The binder covered a patch of strands, loops and helices on a YbaK/aminoacyl-tRNA synthetase-associated domain-containing protein from unclassified Candidatus Gracilibacteria. This surface mixed hydrophobic and charged side chains with exposed backbone. All structures and effects on binding described here were computed rather than measured.

The target sequence, possibly one domain of the protein, was: MQRIFDKLDELKINYKNFSHNPTFTCAEARNVEIPGKRVKSLLLNNKSKLKFFMIVLEDEKRLDVKKLQKMLGEAKLSFMSGDLIFEKTGVEIGHISPFALINNLEKDIKVIFDLELKDEEVGFHPLRNDNTVVLNLGSMEIFLKDLNIEYFYLEL

The starting nanobody was: QVQLVESGGGLVQPGGSLRLSCAASGFRFRNYGMSWVRQAPGEGFEWVSSIFPEGQVLDGDSAKGRFTTSRDDAKNTLYLQMSNLQPEDTGVYYCATNDGGDDIEDARSWGQGTQVTVSS

Modelled complex:
């Protein structure tokens, strides 16, 4: 977690971090005023397992995998297992966000943001699910560029 | 060793409901996708649905609008809530670990199945 804060400070990115209780109830989490859009980060691979994608979209939205396959020119996209996610990012399911790509040494995961999130304030877990970092999505782009991680916007 | 044990099947009238369960052990359940697959008498296997660790569900055509797939990672249990059952839903329902997709070929380790019979 501190590695994320140190990197954001190095990049002079404005952010707010909120500590909260990660484990007890959705009602308790909703009683904490955390600004910004709630998102989820889904990790997929293609059939050959040579291409990897992190899809960032609103928490309640369902990813249309068939639509995404057509947009990316892939015959099949599959959700990554928790074991492969840990191998590539060093984090467990539930802790995943674009911040986890600080540990993706191969730089082989491409990030796809839902276009509706462009320029929004968005909350992301800083490698821990008991904290949320809120920042403008443009600041996340700066973070990813510093890591040499590719990213795109698509209408999901 | 992966073990998957289905339960909750039985005889039900058309229009009825059943809830199937799959108890899983021998692997880190929360890290893997899971599927429901069924086989009607004298037919091949049909993929019913898949659910993935982050909670996204992919439904097959037979499941859309009638079946709800869920998981309880604390209990290592996969569920299929079936409603508005029809005679063509009769078959053996299997729980399987899933290699990330929406295809019968993505099912890896299989349970022994539970019989669902829809009959007037």
């Amino acid at each position: 977690m501190q590695r994320i804060f140190d990197k954001l400070d190095e990049l002079k990115i404005n952010y707010k971090n909120f500590s909260h209780n990660p484990t007890f109830t959705c009602a308790e989490a909703r009683n904490v005023e955390i600004p910004g859009k709630r998102v989820k980060s889904l990790l997929l691979n293609n059939k050959s397992k040579l291409k990897f994608f992190m899809i960032v979209l609103e928490d309640e939205k369902r990813l249309d995998v068939k639509k995404l396959q057509k947009m990316l020119g892939e015959a099949k996209l599959s959700f990554m297992s928790g074991d492969l996610i840990f191998e590539k990012t060093g984090v467990e399911i539930g802790h995943i966000s674009p911040f986890a790509l600080i540990n993706n040494l191969e730089k082989d995961i491409k990030v796809i943001f839902d276009l509706e999130l462009k320029d929004e304030e968005v909350g992301f877990h800083p490698l821990r699910n008991d904290n949320t970092v809120v920042l403008n999505l443009g600041s996340m782009e700066i973070f990813l560029k510093d890591l040499n991680i590719e990213y795109f916007y698509l209408e999901l | 060793q992966v073990q998957l044990v289905e339960s909750g099947g039985g005889l039900v009238q058309p229009g009825g409901s059943l809830r199937l369960s799959c108890a899983a052990s021998g692997f880190r359940f929360r890290n893997y996708g899971m599927s429901w697959v069924r086989q009607a008498p004298g037919e091949g296997f049909e993929w019913v649905s898949s659910i993935f660790p982050e909670g996204q569900v992919l439904d097959g055509d037979s499941a859309k609008g009638r079946f709800t797939t869920s998981r309880d990672d604390a209990k290592n249990t996969l569920y299929l809530q079936m409603s508005n059952l029809q005679p063509e839903d009769t078959g053996v329902y299997y729980c399987a670990t899933n290699d990330g997709g929406d295809d019968i070929e993505d099912a890896r380790s299989w349970g022994q199945g539970t019989q669902v019979t829809v009959s007037s």

Residues are numbered sequentially along each chain, not by an antibody convention. Every change was made in the nanobody, and each trial was built on and compared with the best design so far, the incumbent.

## Trial 1: R30Q+D106E

R30Q+D106E, in CDR1 and CDR3, was strongly disfavored by the calculation. R30 had only grazed the target's I93 and G94, whereas D106 had formed a salt bridge with its K76. The variant had no reliable pose. Glutamate keeps the charge but reaches farther, which may have upset that bridge, although R30Q could also have been responsible.

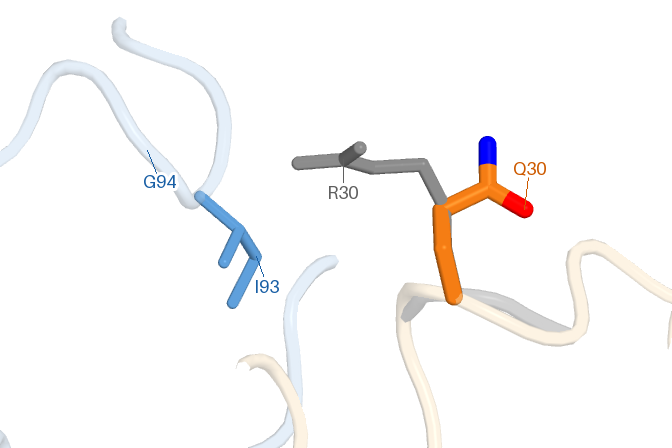
R30Q is overlaid on the earlier design's pose near I93 and G94, with the old side chain gray, the new one orange and target residues blue. These views use one predicted model apiece and draw its polar contacts as dashes; the text counts only contacts that most of the models share.

## Trial 2: Q56V+D103E

Q56V+D103E was expected to enhance affinity and became the incumbent. In CDR2, Q56 had lain against the target's L63 and F79 and hydrogen-bonded to the L63 backbone; valine instead nestled against L42 and F79, a hydrophobic pair suited to it. In CDR3, D103 had scarcely reached the target's K76, but the longer glutamate formed a salt bridge. Either change could account for the gain.

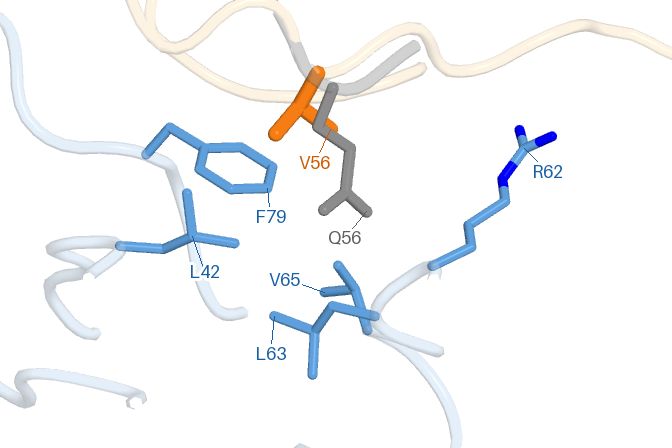
Q56V is shown with target residues L42, R62, L63, V65 and F79.

## Trial 3: D99K+D102F

With D99K+D102F in CDR3, predicted binding was much weaker. D99 had brushed the target's S78 and F79, and D102 had paired with its K66. No dependable pose remained. Removing acids and adding a lysine plausibly suited this lysine-bearing surface poorly.

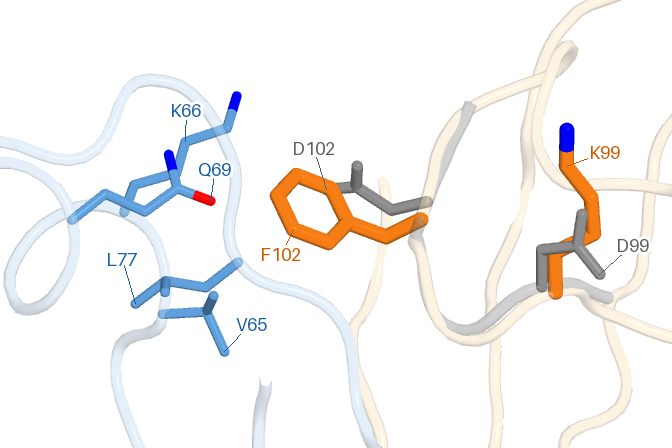
D102F and D99K are shown with target residues V65, K66, Q69 and L77.

## Trial 4: R28G

The CDR1 variant R28G was expected to be a weaker binder. R28, paired with the target's E92 at the start, formed a salt bridge with D83 in the incumbent. Glycine made no lasting contact, and the binder also lost N31's hydrogen bond to D83 and Y32's packing against it. The arginine therefore seemed to steady its neighbors.

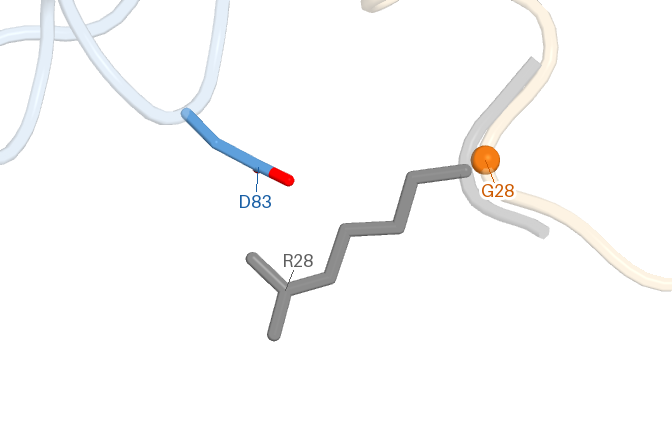
R28G is shown with target residue D83.

## Trial 5: V57L

V57L, in CDR2, was expected to reduce affinity. The backbone of V57 had hydrogen-bonded to the target's R62, which leucine hardly touched, and the binder's E54 lost its packing against L42. The β-branched valine may have held the loop in a more suitable shape.

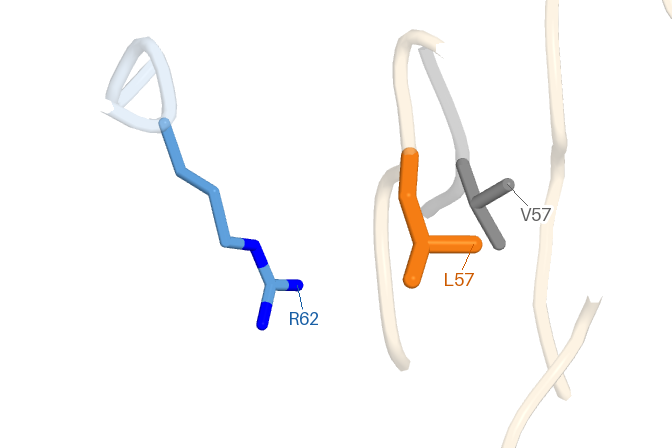
V57L is shown with target residue R62.

## Trial 6: Y32F+G100T

The calculation heavily disfavored Y32F+G100T, and no convincing pose was found. In CDR1, Y32 had rested on the target's S81 and D83 and hydrogen-bonded to D83. In CDR3, G100 had made a backbone-to-backbone hydrogen bond with F79. The pair removed a hydroxyl and added bulk beside a target strand, and these effects could not be separated.

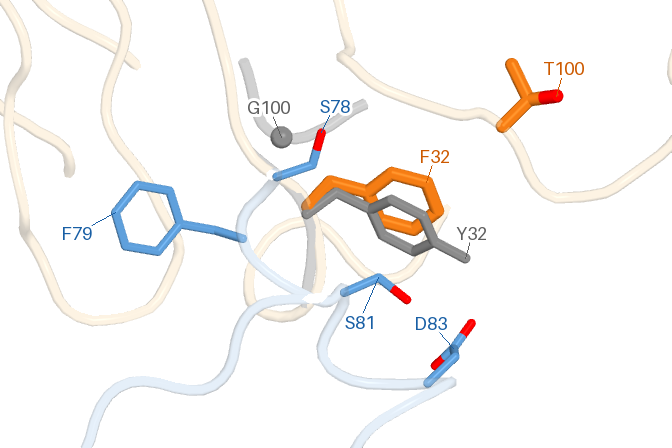
G100T and Y32F are overlaid on the earlier design's pose near target residues S78, F79, S81 and D83.

## Trial 7: G100S

G100S alone was expected to reduce affinity sharply. Glycine's backbone bond to the target's F79 gave way to an uncertain pose. Since even serine sufficed, the close approach to this strand probably required either the absence of a side chain or a backbone conformation that glycine adopts most easily.

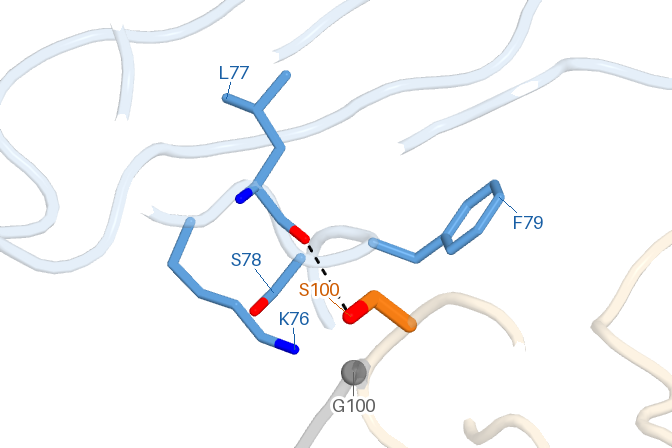
G100S is shown with target residues K76, L77, S78 and F79.

## Trial 8: Y32F+F52N

Y32F+F52N was expected to be a far weaker binder and could not be placed reliably. Besides removing the tyrosine hydroxyl near the target's D83, it replaced the CDR2 ring that lay against the target's F79 with a small polar amide. Lost aromatic packing was a plausible cause, but neither change was tested alone.

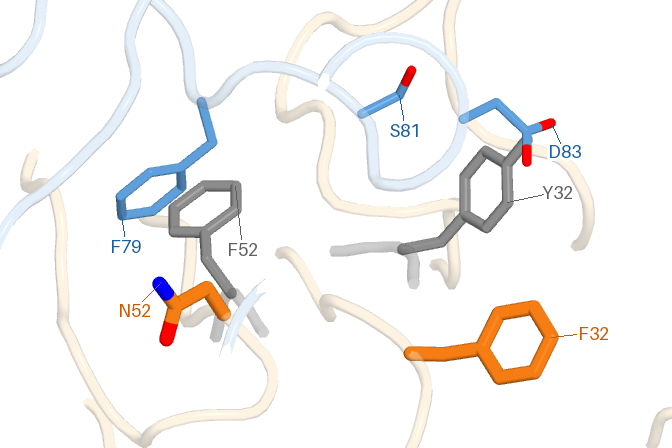
Y32F and F52N are shown with target residues F79, S81 and D83.

## Trial 9: E54Q

Predicted binding was much stronger with E54Q in CDR2, which became the incumbent. Glutamate had rested only on the target's L42. Glutamine lay against L42, L43 and I85 and hydrogen-bonded to the backbones of L43 and M80. A neutral amide is easier to bury than a carboxylate and can donate as well as accept hydrogen bonds, which likely explained the gain.

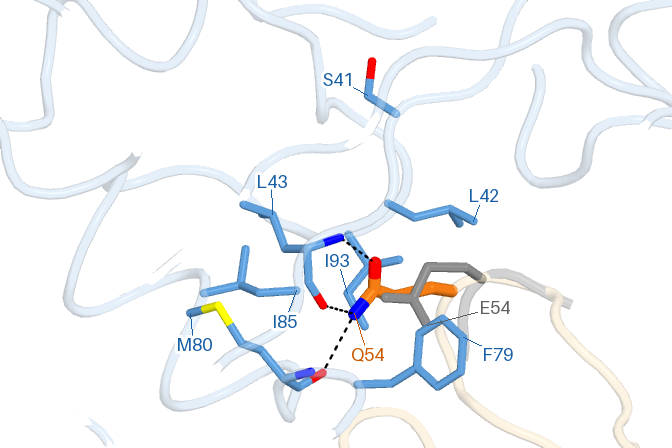
E54Q is shown with target residues including L42, L43, M80 and I85.

## Trial 10: N31Q+P53K

For N31Q+P53K, predicted binding was far weaker, with no trustworthy pose. In CDR1, N31 had sat against the target's G82, bonding backbone to backbone, and had hydrogen-bonded to D83. In CDR2, P53 had leaned on I93. A longer amide may have overshot its partner, or a flexible, charged lysine may have replaced the rigid, nonpolar proline poorly.

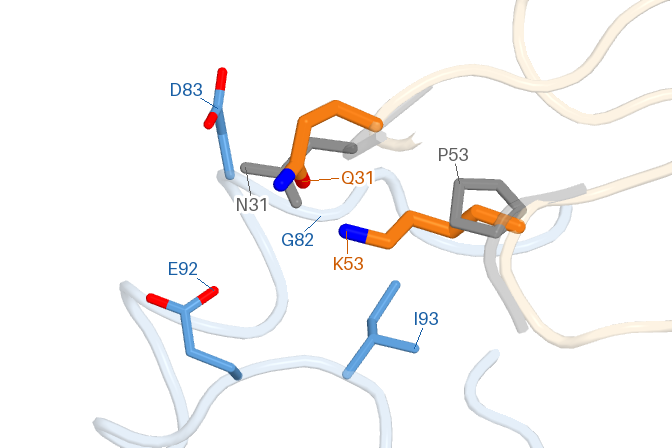
N31Q and P53K are shown with target residues G82, D83, E92 and I93.

## Trial 11: R28K+V56E

R28K+V56E left predicted binding essentially unchanged, and the incumbent was kept. K28 lost arginine's salt bridge to the target's D83 and only skimmed E92. E56 retained valine's packing against L42 and F79 and added a salt bridge to K40. A loss and a gain may have cancelled.

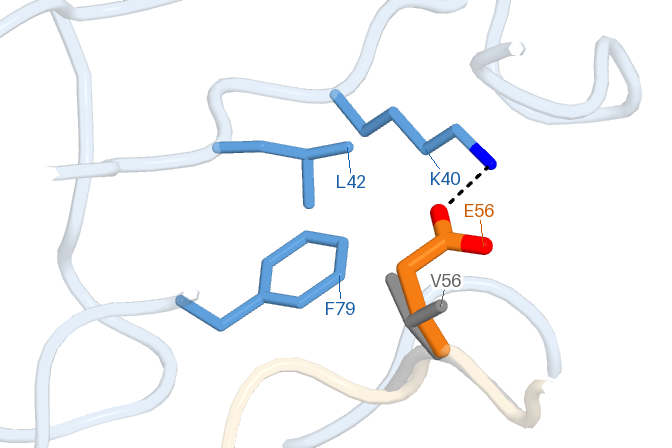
V56E is shown with target residues K40, L42 and F79.

## Trial 12: V57E+G100Q

V57E+G100Q was expected to reduce affinity greatly. V57 touched the target's R62 only lightly in this incumbent, and glutamate found no stable partner despite the nearby positive charge. Q100 lay against S78 and bonded to it through the backbone, replacing glycine's bond to F79. This shift was consistent with a need for glycine, though V57E may have contributed.

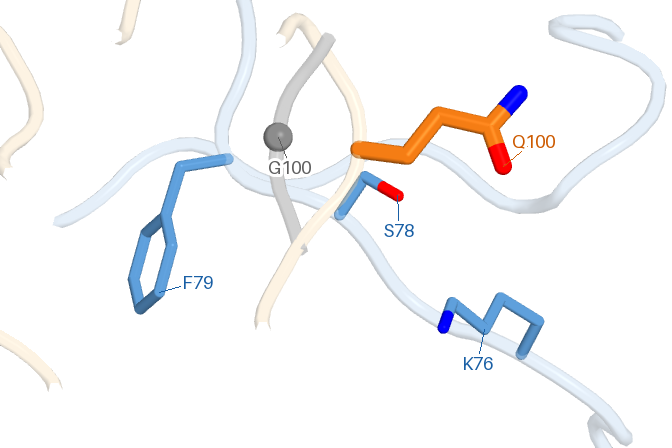
G100Q is shown with target residues K76, S78 and F79.

## Trial 13: P53R+D102Q

P53R+D102Q was strongly disfavored by the calculation, leaving no credible pose. It put a long, charged side chain where proline had met the target's hydrophobic I93, and neutralized the acid paired with K66. Both positions had featured in earlier large predicted losses, but neither was changed alone.

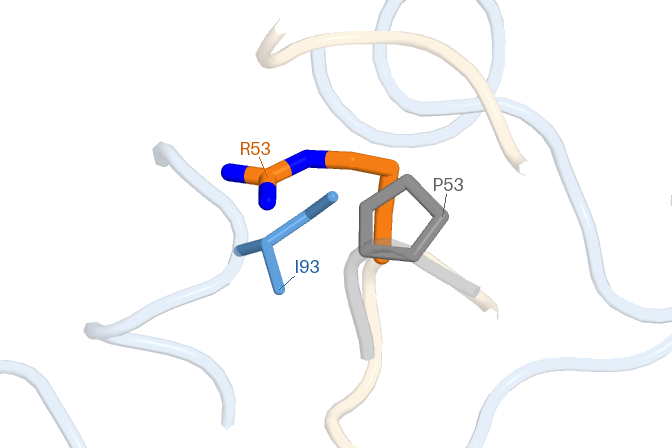
P53R is shown with target residue I93.

## Trial 14: Q54E+D99I

The variant Q54E+D99I was expected to be a much weaker binder and had no settled pose. Restoring glutamate removed the amide that had bonded to the target's L43 and M80, reversing the gain of trial 9. Isoleucine replaced an acid in marginal contact with S78 and F79, and its share was unknown.

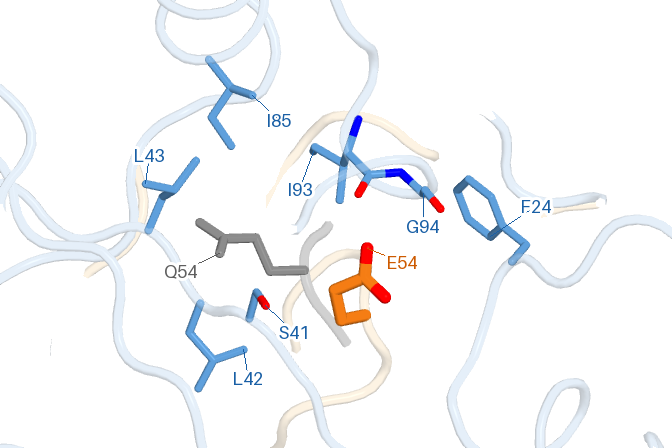
Q54E is shown with target residues including L42, L43, I85 and I93.

## Trial 15: Y32R+D99E

Y32R+D99E was favored by the calculation and became the incumbent. R32 made no persistent contact, giving up tyrosine's packing against the target's S81 and D83 and its hydrogen bond to D83. E99 grazed S78 and F79, as aspartate had, and now also K49. The contacts did not explain the gain, although longer-range electrostatic attraction was possible.

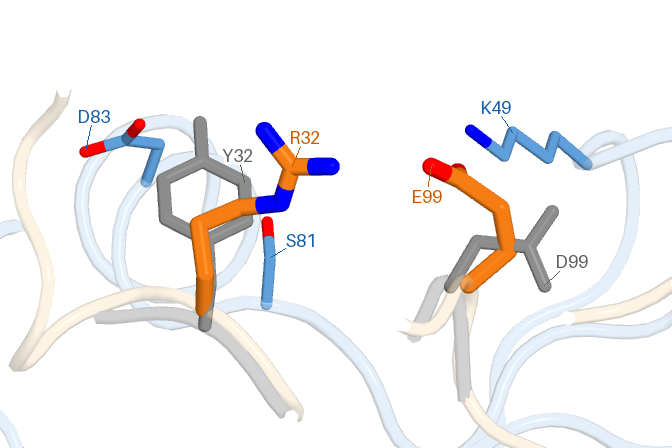
D99E and Y32R are shown with target residues K49, S81 and D83.

## The resulting design and its target

The best design carried Y32R+E54Q+Q56V+D99E+D103E. Its interface was modelled with confidence, and its predicted binding was far stronger than that of the starting nanobody.

Its sequence was: QVQLVESGGGLVQPGGSLRLSCAASGFRFRNRGMSWVRQAPGEGFEWVSSIFPQGVVLDGDSAKGRFTTSRDDAKNTLYLQMSNLQPEDTGVYYCATNEGGDEIEDARSWGQGTQVTVSS

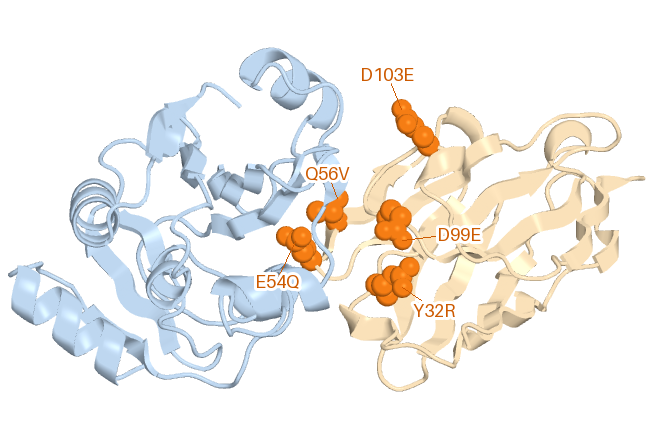
The whole final complex is shown with the target pale blue, the binder pale orange and side chains that differ from the start as orange spheres.

The predictions most clearly favored a neutral amide at binder position 54, bonding to the target's L43 and M80 backbones, and glycine at 100, against its F79. Single changes also supported arginine at 28, facing D83, and valine at 57, beside R62.

Evidence elsewhere came from paired changes and was less certain. The favored design met the target's hydrophobic L42, F79 and I93 with aromatic F52, compact P53 and V56, though glutamate also appeared tolerable at 56. N31 bonded to the target's G82 and D83, while acidic D102, E103 and D106 engaged its K66 and K76. Tyrosine at 32 was dispensable, at least alongside E99.

The calculations argued against any side chain at 100, an acid at 54, glycine at 28 and leucine at 57. More tentatively, they disfavored basic residues at 53 and loss of negative charge at 99 or 102.